# Fitting an antibody to the terminase small subunit

How does an antibody cover an oily patch that is ringed with charges? This site on the terminase small subunit mixes hydrophobic side chains on two helices with acidic and basic neighbors. Burying the oily groups is favorable, but pulling water away from a charge is costly unless the binder offers it a new partner.

Target sequence: MPMLDGLEDAGRIVGRQEQATQKLIKGFMEGREPNAIAAFICESMISLAQNIDAQNAKGREISRNMTSLLGYVQQLQSIYEDSPDDGDDELAELVKDSKA

Starting antibody Fv: VH: QVQLQESGPGLVKPSETLSLTCTVSGFDVKFLDWHWVRQAPGKGLEWLGVIDYKEKTNYNTPFTSRLTISVDTSKNQFSLKLSSVTAADTAVYYCAREMKHFFGHWGQGTLVTVSS VL: EIVLTQSPDFQSVTPKEKVTITCRASQSVGAILHWYQQKPDQSPKLLIKHASTLQSGIPSRFSGSGSGTDFTLTINSLEAEDAATYYCQQNNGLPVTFGQGTKLEIK

A model of the two together, with the target as the first chain:
């Protein structure tokens, strides 16, 4: 039985890749100022994560979408290369003061 | 840039429910943690509660029985409802964005007066 | 609940003087202590984050120090525009709490 749109929004099941992606976006963006490109990338990352979860549930190959998702993560990191801040990002930690 | 704007009725009768909405622009409300803070006239800042990116809520102790914070991702908003209000609930209400434990963005604030 | 106690509650200050405001926490908050400035009829504005890190766009005359339970906000050479109320805030543990505020006025 397919889930209804309203029911999915009210109590939808968040898959494993989507959960991981939400945590990454929160950790990366909570110390940073978004711009339009970063906001677009974050939405694209969520859409890809949802698709990956759906394809995984069907036993299908997900490697192309994972590659795209990694690409968006790398683009997000590149946008903030000169604006290090607190987050779960290894690069942000390397440029921060030792007391992070 | 992230911007926050509070909205709602400026006058609420005693015993009724105070209802406010914070409209967020510049980033999706679903990715971050959002707070409500209030300030009674001439008084200091009082933290009310938070809703996190997983929609889990935490409320300041005096408000646990009266306060509900919720999010509407389709409108990019989060909201506050405070039931059974009295004159002591008269305050300027602020919404705020948490950034690594500090509040980096604040709404402009909206005064809510509790009076007959 | 972590209580933050600021000192002084009020200070009238001559321009160009050095101003020191203290914030004492009832238990350790590590470095998760922040300072905000609030002018009349305005929202609070972040000055110092994580005890000592100056927020982007804030003049360098503002500085913060401390860790654990004892924290200080310093305004090195007060300007007329610094007349405001200053709050410390901890978010190391819930509930988030604020100090009672320190009001600075210009003589």
């Amino acid at each position: 039985m397919p889930m209804l749109d309203g029911l999915e929004d009210a109590g939808r099941i968040v898959g494993r890749q989507e959960q991981a992606t939400q945590k990454l976006i929160k950790g990366f963006m909570e110390g940073r100022e978004p711009n339009a490109i970063a906001a677009f990338i974050c939405e694209s990352m969520i859409s890809l994560a949802q698709n990956i979860d759906a394809q995984n549930a069907k036993g299908r190959e997900i490697s192309r979408n994972m590659t795209s998702l990694l690409g968006y993560v790398q683009q997000l990191q590149s946008i903030y290369e000169d604006s290090p801040d607190d987050g779960d990002d290894e690069l942000a930690e390397l440029v921060k003061d030792s007391k992070a | 840039q992230v911007q926050l704007q509070e909205s709602g009725p400026g006058l609420v009768k005693p015993s009724e429910t105070l209802s406010l909405t914070c409209t967020v622009s510049g980033f999706d409300v679903k990715f971050l943690d959002w707070h409500w803070v209030r300030q009674a006239p001439g008084k200091g800042l009082e933290w009310l509660g938070v809703i996190d990116y997983k929609e889990k809520t935490n409320y300041n102790t005096p408000f646990t029985s009266r306060l509900t914070i919720s999010v509407d991702t389709s409108k990019n908003q989060f909201s506050l409802k405070l039931s059974s209000v009295t004159a002591a609930d008269t305050a300027v209400y602020y919404c705020a964005r948490e950034m690594k434990h500090f509040f980096g963005h604040w709404g402009q604030g909206t005064l809510v007066t509790v009076s007959s | 609940e972590i209580v933050l106690t600021q000192s002084p509650d009020f200070q009238s200050v001559t321009p160009k003087e050095k101003v020191t405001i203290t914030c004492r926490a009832s238990q350790s908050v590590g470095a998760i202590l922040h300072w905000y400035q609030q002018k009349p009829d305005q929202s609070p504005k972040l000055l110092i984050k994580h005890a000592s890190t100056l927020q982007s766009g804030i003049p360098s005359r503002f500085s913060g120090s401390g860790s654990g339970t004892d924290f200080t906000l310093t305004i090195n050479s007060l300007e007329a525009e610094d007349a405001a109320t200053y709050y410390c805030q901890q978010n190391n543990g819930l509930p988030v709490t604020f100090g009672q505020g320190t009001k600075l006025e210009i003589k």

All structures and binding effects here are predictions, and none has been measured. Antibody residues are labeled HC (heavy chain) or LC (light chain), and unlabeled residues belong to the target. Numbering runs sequentially along each chain. Each mutant is built from, and compared with, the best design so far, called the template.

## HC lysine 30 to arginine

HC Lys30, in the first heavy-chain binding loop, forms a salt bridge with the target's Glu43. With arginine there, computed binding falls sharply, and no reliable bound arrangement emerges. The charge is preserved, so side-chain shape may matter.

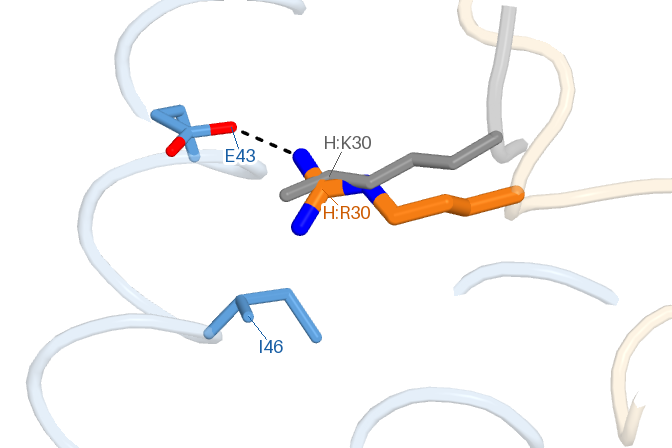
HC lysine 30 to arginine beside Glu43 and Ile46, with the old side chain gray, the new one orange and target residues blue. Dashes in these pictures mark polar contacts in a single prediction; the discussion ignores those that don't recur across predictions.

## HC methionine 99 to alanine, HC histidine 105 to lysine, LC histidine 50 to lysine

HC Met99 rests against Gly31, HC His105 hydrogen-bonds to Glu33, and LC His50 has no lasting target contact. Changing all three sends computed binding far down. The antibody's placement becomes uncertain, and no single change can be blamed.

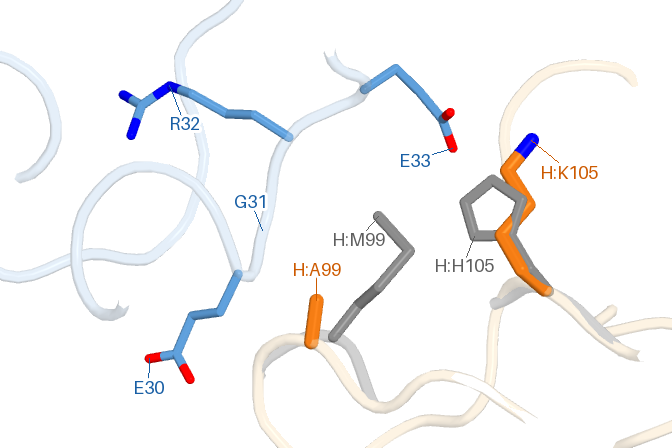
HC methionine 99 to alanine and HC histidine 105 to lysine, overlaid on the template near Gly31 and Glu33.

## HC phenylalanine 27 to leucine, HC arginine 97 to glutamine, HC glutamate 98 to tyrosine

HC Phe27 nestles among Met29, Pro34, Ala39 and Cys42. HC Arg97 hydrogen-bonds to the backbone of Met29 and Arg32, while HC Glu98 grazes Glu30. This mutant shows a large drop in computed binding and yields no trustworthy structure. Lost aromatic packing is one of several possible causes.

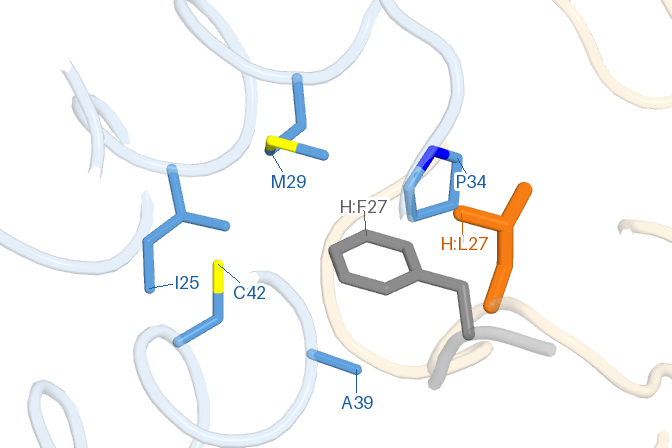
HC phenylalanine 27 to leucine, overlaid on the template near Met29, Pro34, Ala39 and Cys42.

## HC glycine 26 to serine, HC glutamate 98 to aspartate, HC lysine 100 to arginine

HC Gly26 brushes Pro34 and Ala39, and HC Glu98 just reaches Glu30. HC Lys100 shares a backbone hydrogen bond with Glu30 and lies against Glu30, Gly31 and Asp86. Computed binding drops steeply with these changes. The complex is too uncertain to show why, though each looks chemically mild.

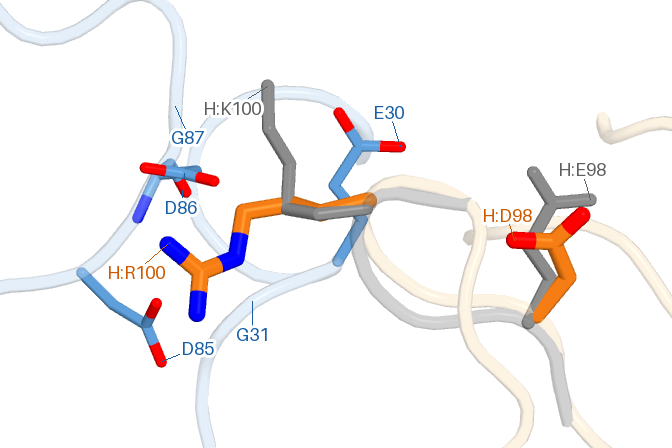
HC lysine 100 to arginine and HC glutamate 98 to aspartate, overlaid on the template near Glu30, Gly31 and Asp86.

## HC arginine 97 to leucine

Leucine replaces the arginine that hydrogen-bonds to the backbone of Met29 and Arg32. Computed binding goes up, and this mutant becomes the template. HC Leu97 makes no stable target contact, but the antibody shifts and HC Phe27 picks up Ala38. The gain may come from that repositioning.

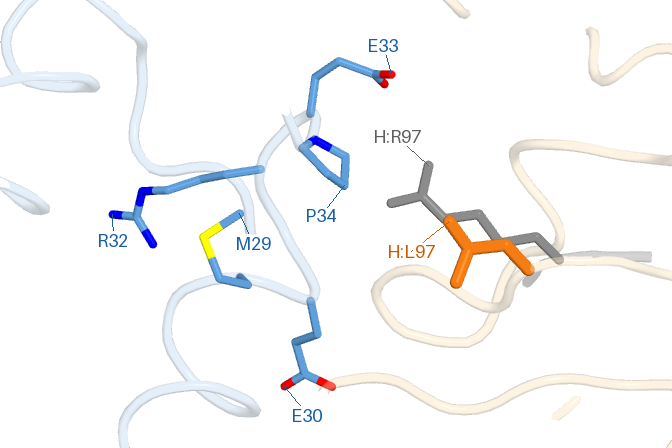
HC arginine 97 to leucine near Met29, Arg32 and Glu33.

## LC isoleucine 32 to arginine

LC Ile32, in the first light-chain loop, has no consistent contact with the target. Arginine leaves computed binding about level and is not kept. It finds no steady partner either, which probably explains the result.

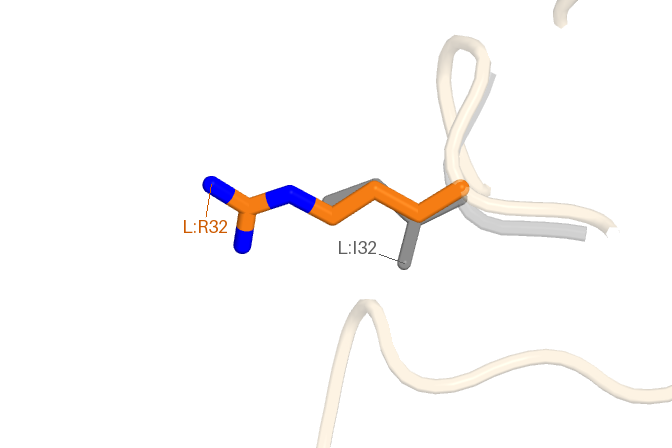
LC isoleucine 32 to arginine, with no target residue close enough to draw.

## HC phenylalanine 31 to leucine

The ring of HC Phe31 spans both helices, touching Ile25, Cys42, Glu43 and Ile46. Swapping it for leucine brings computed binding far down. Leucine keeps all of these partners except Glu43, but HC Lys30 loses its salt bridge and HC Phe27 leaves Ala38. The ring may help position its neighbors.

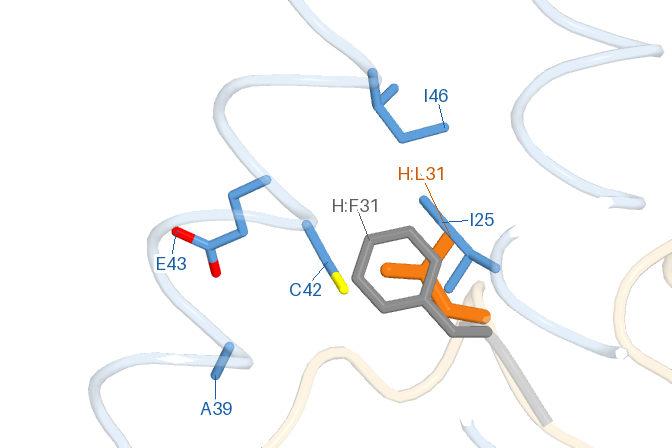
HC phenylalanine 31 to leucine among Ile25, Cys42, Glu43 and Ile46.

## HC leucine 97 to arginine, LC alanine 31 to lysine, LC isoleucine 32 to arginine

Three positive charges replace residues that have no steady hold on the target. Computed binding rises, and all three changes enter the template.

The antibody shifts again. HC Arg97 hydrogen-bonds to the backbone of Met29, Glu30 and Arg32 and forms a salt bridge with Glu33. LC Arg32 pairs with Glu90, and LC Lys31 skims Glu93. Since HC Arg97 is the starting residue, the advantage over the starting design traces to the light-chain pair, perhaps through attraction to the target's acidic tail.

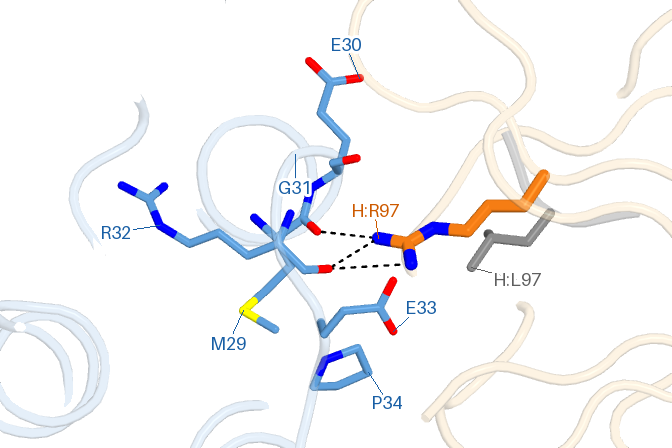
HC leucine 97 to arginine beside the stretch from Met29 to Pro34.

## HC aspartate 33 to tryptophan, HC histidine 101 to threonine, LC lysine 49 to histidine

HC Asp33 makes a salt bridge with Lys26, while HC His101 and LC Lys49 lack regular target partners. Together the changes cause a steep fall in computed binding, with no dependable bound structure. Trading a charge pair for a bulky ring is a plausible cause, but it is not tested alone.

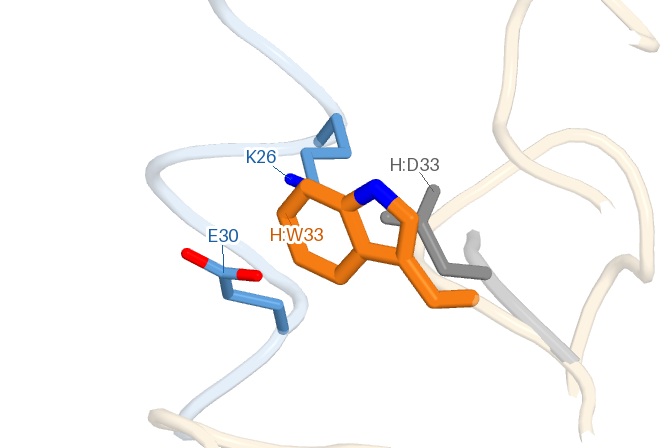
HC aspartate 33 to tryptophan, overlaid on the template near Lys26 and Glu30.

## HC phenylalanine 31 to leucine, on the current template

With HC Arg97 back, HC Phe31 still touches Ile25, Cys42, Glu43 and Ile46. Computed binding again goes far down with leucine. The smaller side chain reaches Gln22 but gives up Cys42 and Glu43, and HC Arg97 loses its bond to Glu30. Losses on two templates suggest that hydrophobicity alone is not enough here.

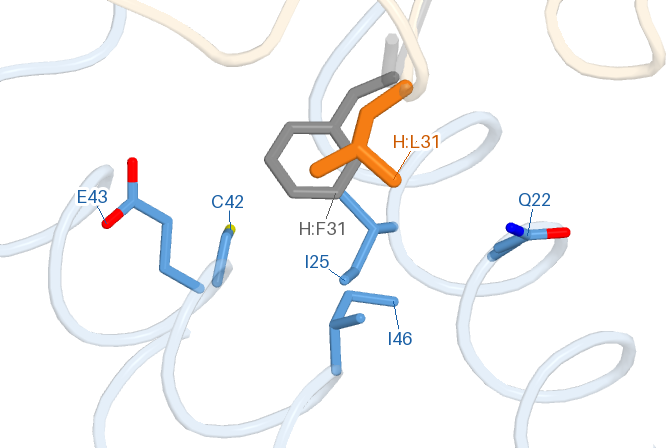
HC phenylalanine 31 to leucine near Gln22, Ile25, Cys42 and Ile46.

## HC aspartate 28 to serine

HC Asp28 sits close to Glu43, which is also negative. With serine in its place, computed binding goes up, and the change is carried forward. HC Ser28 only grazes Glu43, so the likely benefit is relief from charge repulsion.

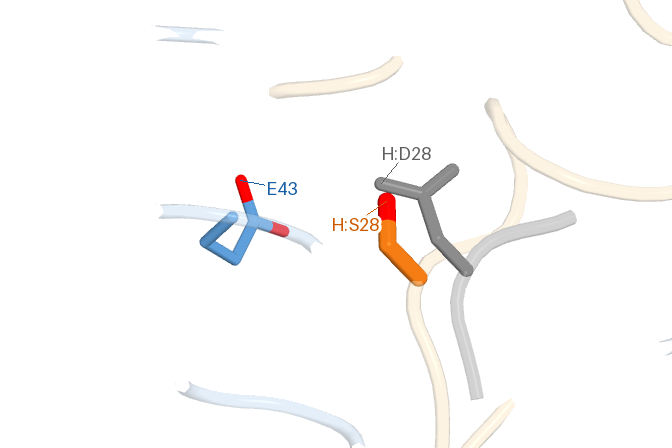
HC aspartate 28 to serine beside Glu43.

## HC lysine 30 to arginine, HC phenylalanine 31 to tryptophan, LC serine 52 to lysine

HC Lys30 pairs with Glu43, HC Phe31 covers the patch around Ile25 and Cys42, and LC Ser52 has no lasting contact. Enlarging all three lowers computed binding. HC Arg30 keeps the salt bridge, HC Trp31 touches the same residues, and LC Lys52 stays unengaged, so the contacts do not explain the decline.

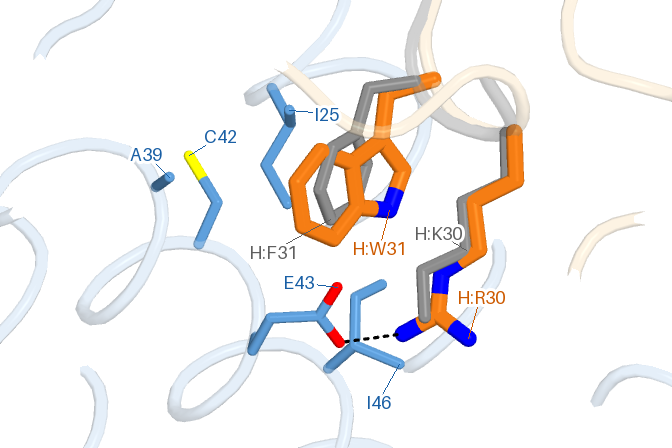
HC phenylalanine 31 to tryptophan and HC lysine 30 to arginine near Ile25, Cys42, Glu43 and Ile46.

## LC lysine 49 to valine, LC histidine 50 to tyrosine, LC threonine 53 to lysine

Of these residues in and beside the second light-chain loop, only LC His50 consistently meets the target, at Gly87. Computed binding is essentially unchanged, so the template stays. LC Tyr50 leans on Glu90 and the other two remain unpartnered, which may amount to an even trade.

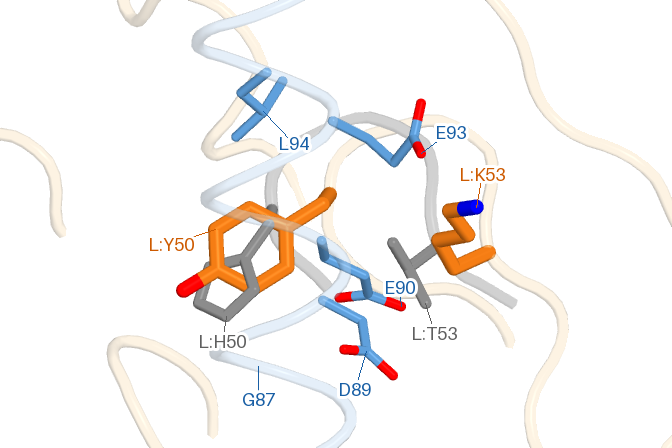
LC histidine 50 to tyrosine and LC threonine 53 to lysine near Gly87, Glu90 and Glu93.

## HC tyrosine 53 to leucine

HC Tyr53, in the second heavy-chain loop, lies along Gln22, Lys23 and Lys26. Leucine cuts computed binding sharply. It keeps Gln22 and Lys26 but misses Lys23, and HC Leu32 loses Met29. A broad ring probably covers these long polar side chains better than a branched one can.

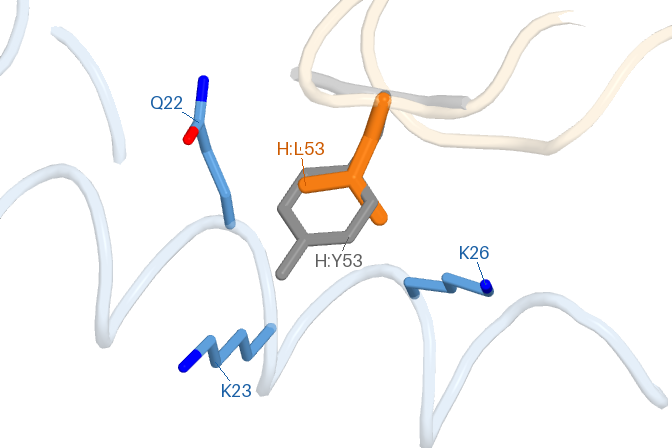
HC tyrosine 53 to leucine beside Gln22, Lys23 and Lys26.

## HC leucine 32 to glycine

Glycine removes a side chain that rests on Met29 and Glu30. Computed binding goes down. HC Gly32 merely brushes Lys26, and although other residues gain contacts with Gln22, HC Phe27 loses Ala39 and Cys42. The gap and added flexibility may let the loop settle less favorably.

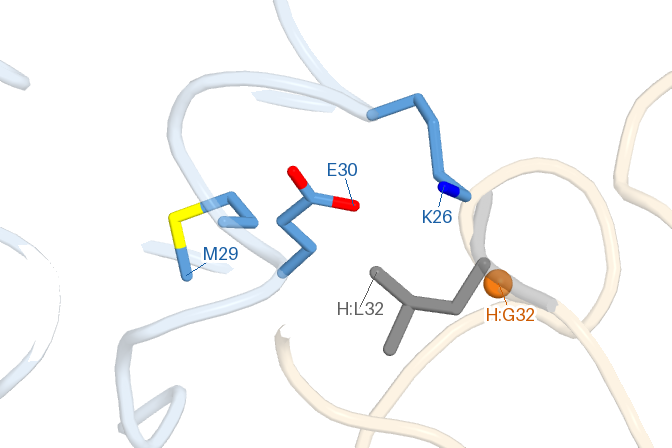
HC leucine 32 to glycine near Lys26, Met29 and Glu30.

## HC leucine 32 to tyrosine

The same leucine, against Met29 and Glu30, now becomes a larger aromatic residue. The result is a large fall in computed binding. HC Tyr32 keeps both contacts and hydrogen-bonds to the Met29 backbone, and HC Lys100 gains a salt bridge with Asp88. However, HC Arg97 loses its bonds to the backbone of Met29 and Glu30, suggesting that the ring crowds it out.

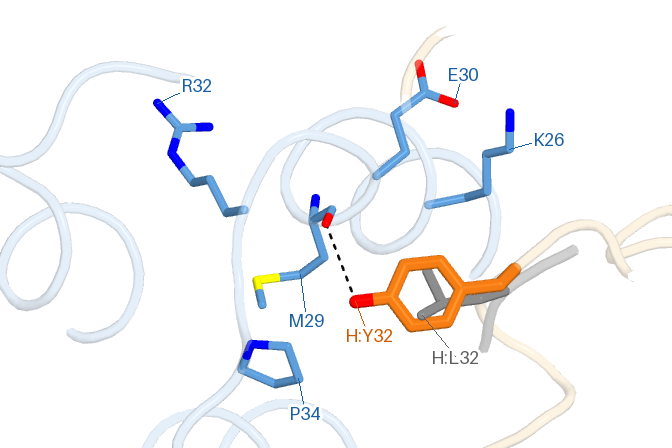
HC leucine 32 to tyrosine near Met29, Glu30 and Arg32.

## The top-ranked design

The best design is the template that results from HC aspartate 28 to serine. It also carries LC alanine 31 to lysine and LC isoleucine 32 to arginine. Its computed binding is far above that of the starting design, and its interface is predicted with confidence.

Final sequence: VH: QVQLQESGPGLVKPSETLSLTCTVSGFSVKFLDWHWVRQAPGKGLEWLGVIDYKEKTNYNTPFTSRLTISVDTSKNQFSLKLSSVTAADTAVYYCAREMKHFFGHWGQGTLVTVSS VL: EIVLTQSPDFQSVTPKEKVTITCRASQSVGKRLHWYQQKPDQSPKLLIKHASTLQSGIPSRFSGSGSGTDFTLTINSLEAEDAATYYCQQNNGLPVTFGQGTKLEIK

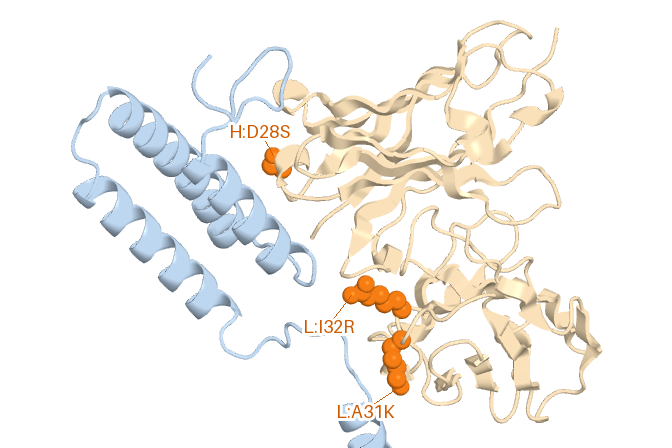
The final complex, with the target pale blue, the antibody pale orange and side chains that differ from the start as orange spheres.

## What this target wants

The predictions favor an interface carried mainly by the heavy chain. HC Phe27 and HC Phe31 cover the hydrophobic patch, HC Tyr53 lays a ring along the helix at Lys23 and Lys26, and a medium-sized hydrophobic residue, HC Leu32, fits against Met29 and Glu30.

Around that core, the favored design matches charges: HC Lys30 with Glu43, HC Asp33 with Lys26, HC Lys100 with Asp85 and HC Arg97 with Glu33. That arginine also grips the target backbone, although leucine ranks higher with the starting light chain. Neutral serine suits HC position 28. Positive residues at LC positions 31 and 32 are favored as a pair, though neither is a steady contact in the final model.

The predictions argue against a negative charge beside Glu43, leucine in place of the rings at HC positions 31 and 53, and either glycine or a bulky ring at HC position 32.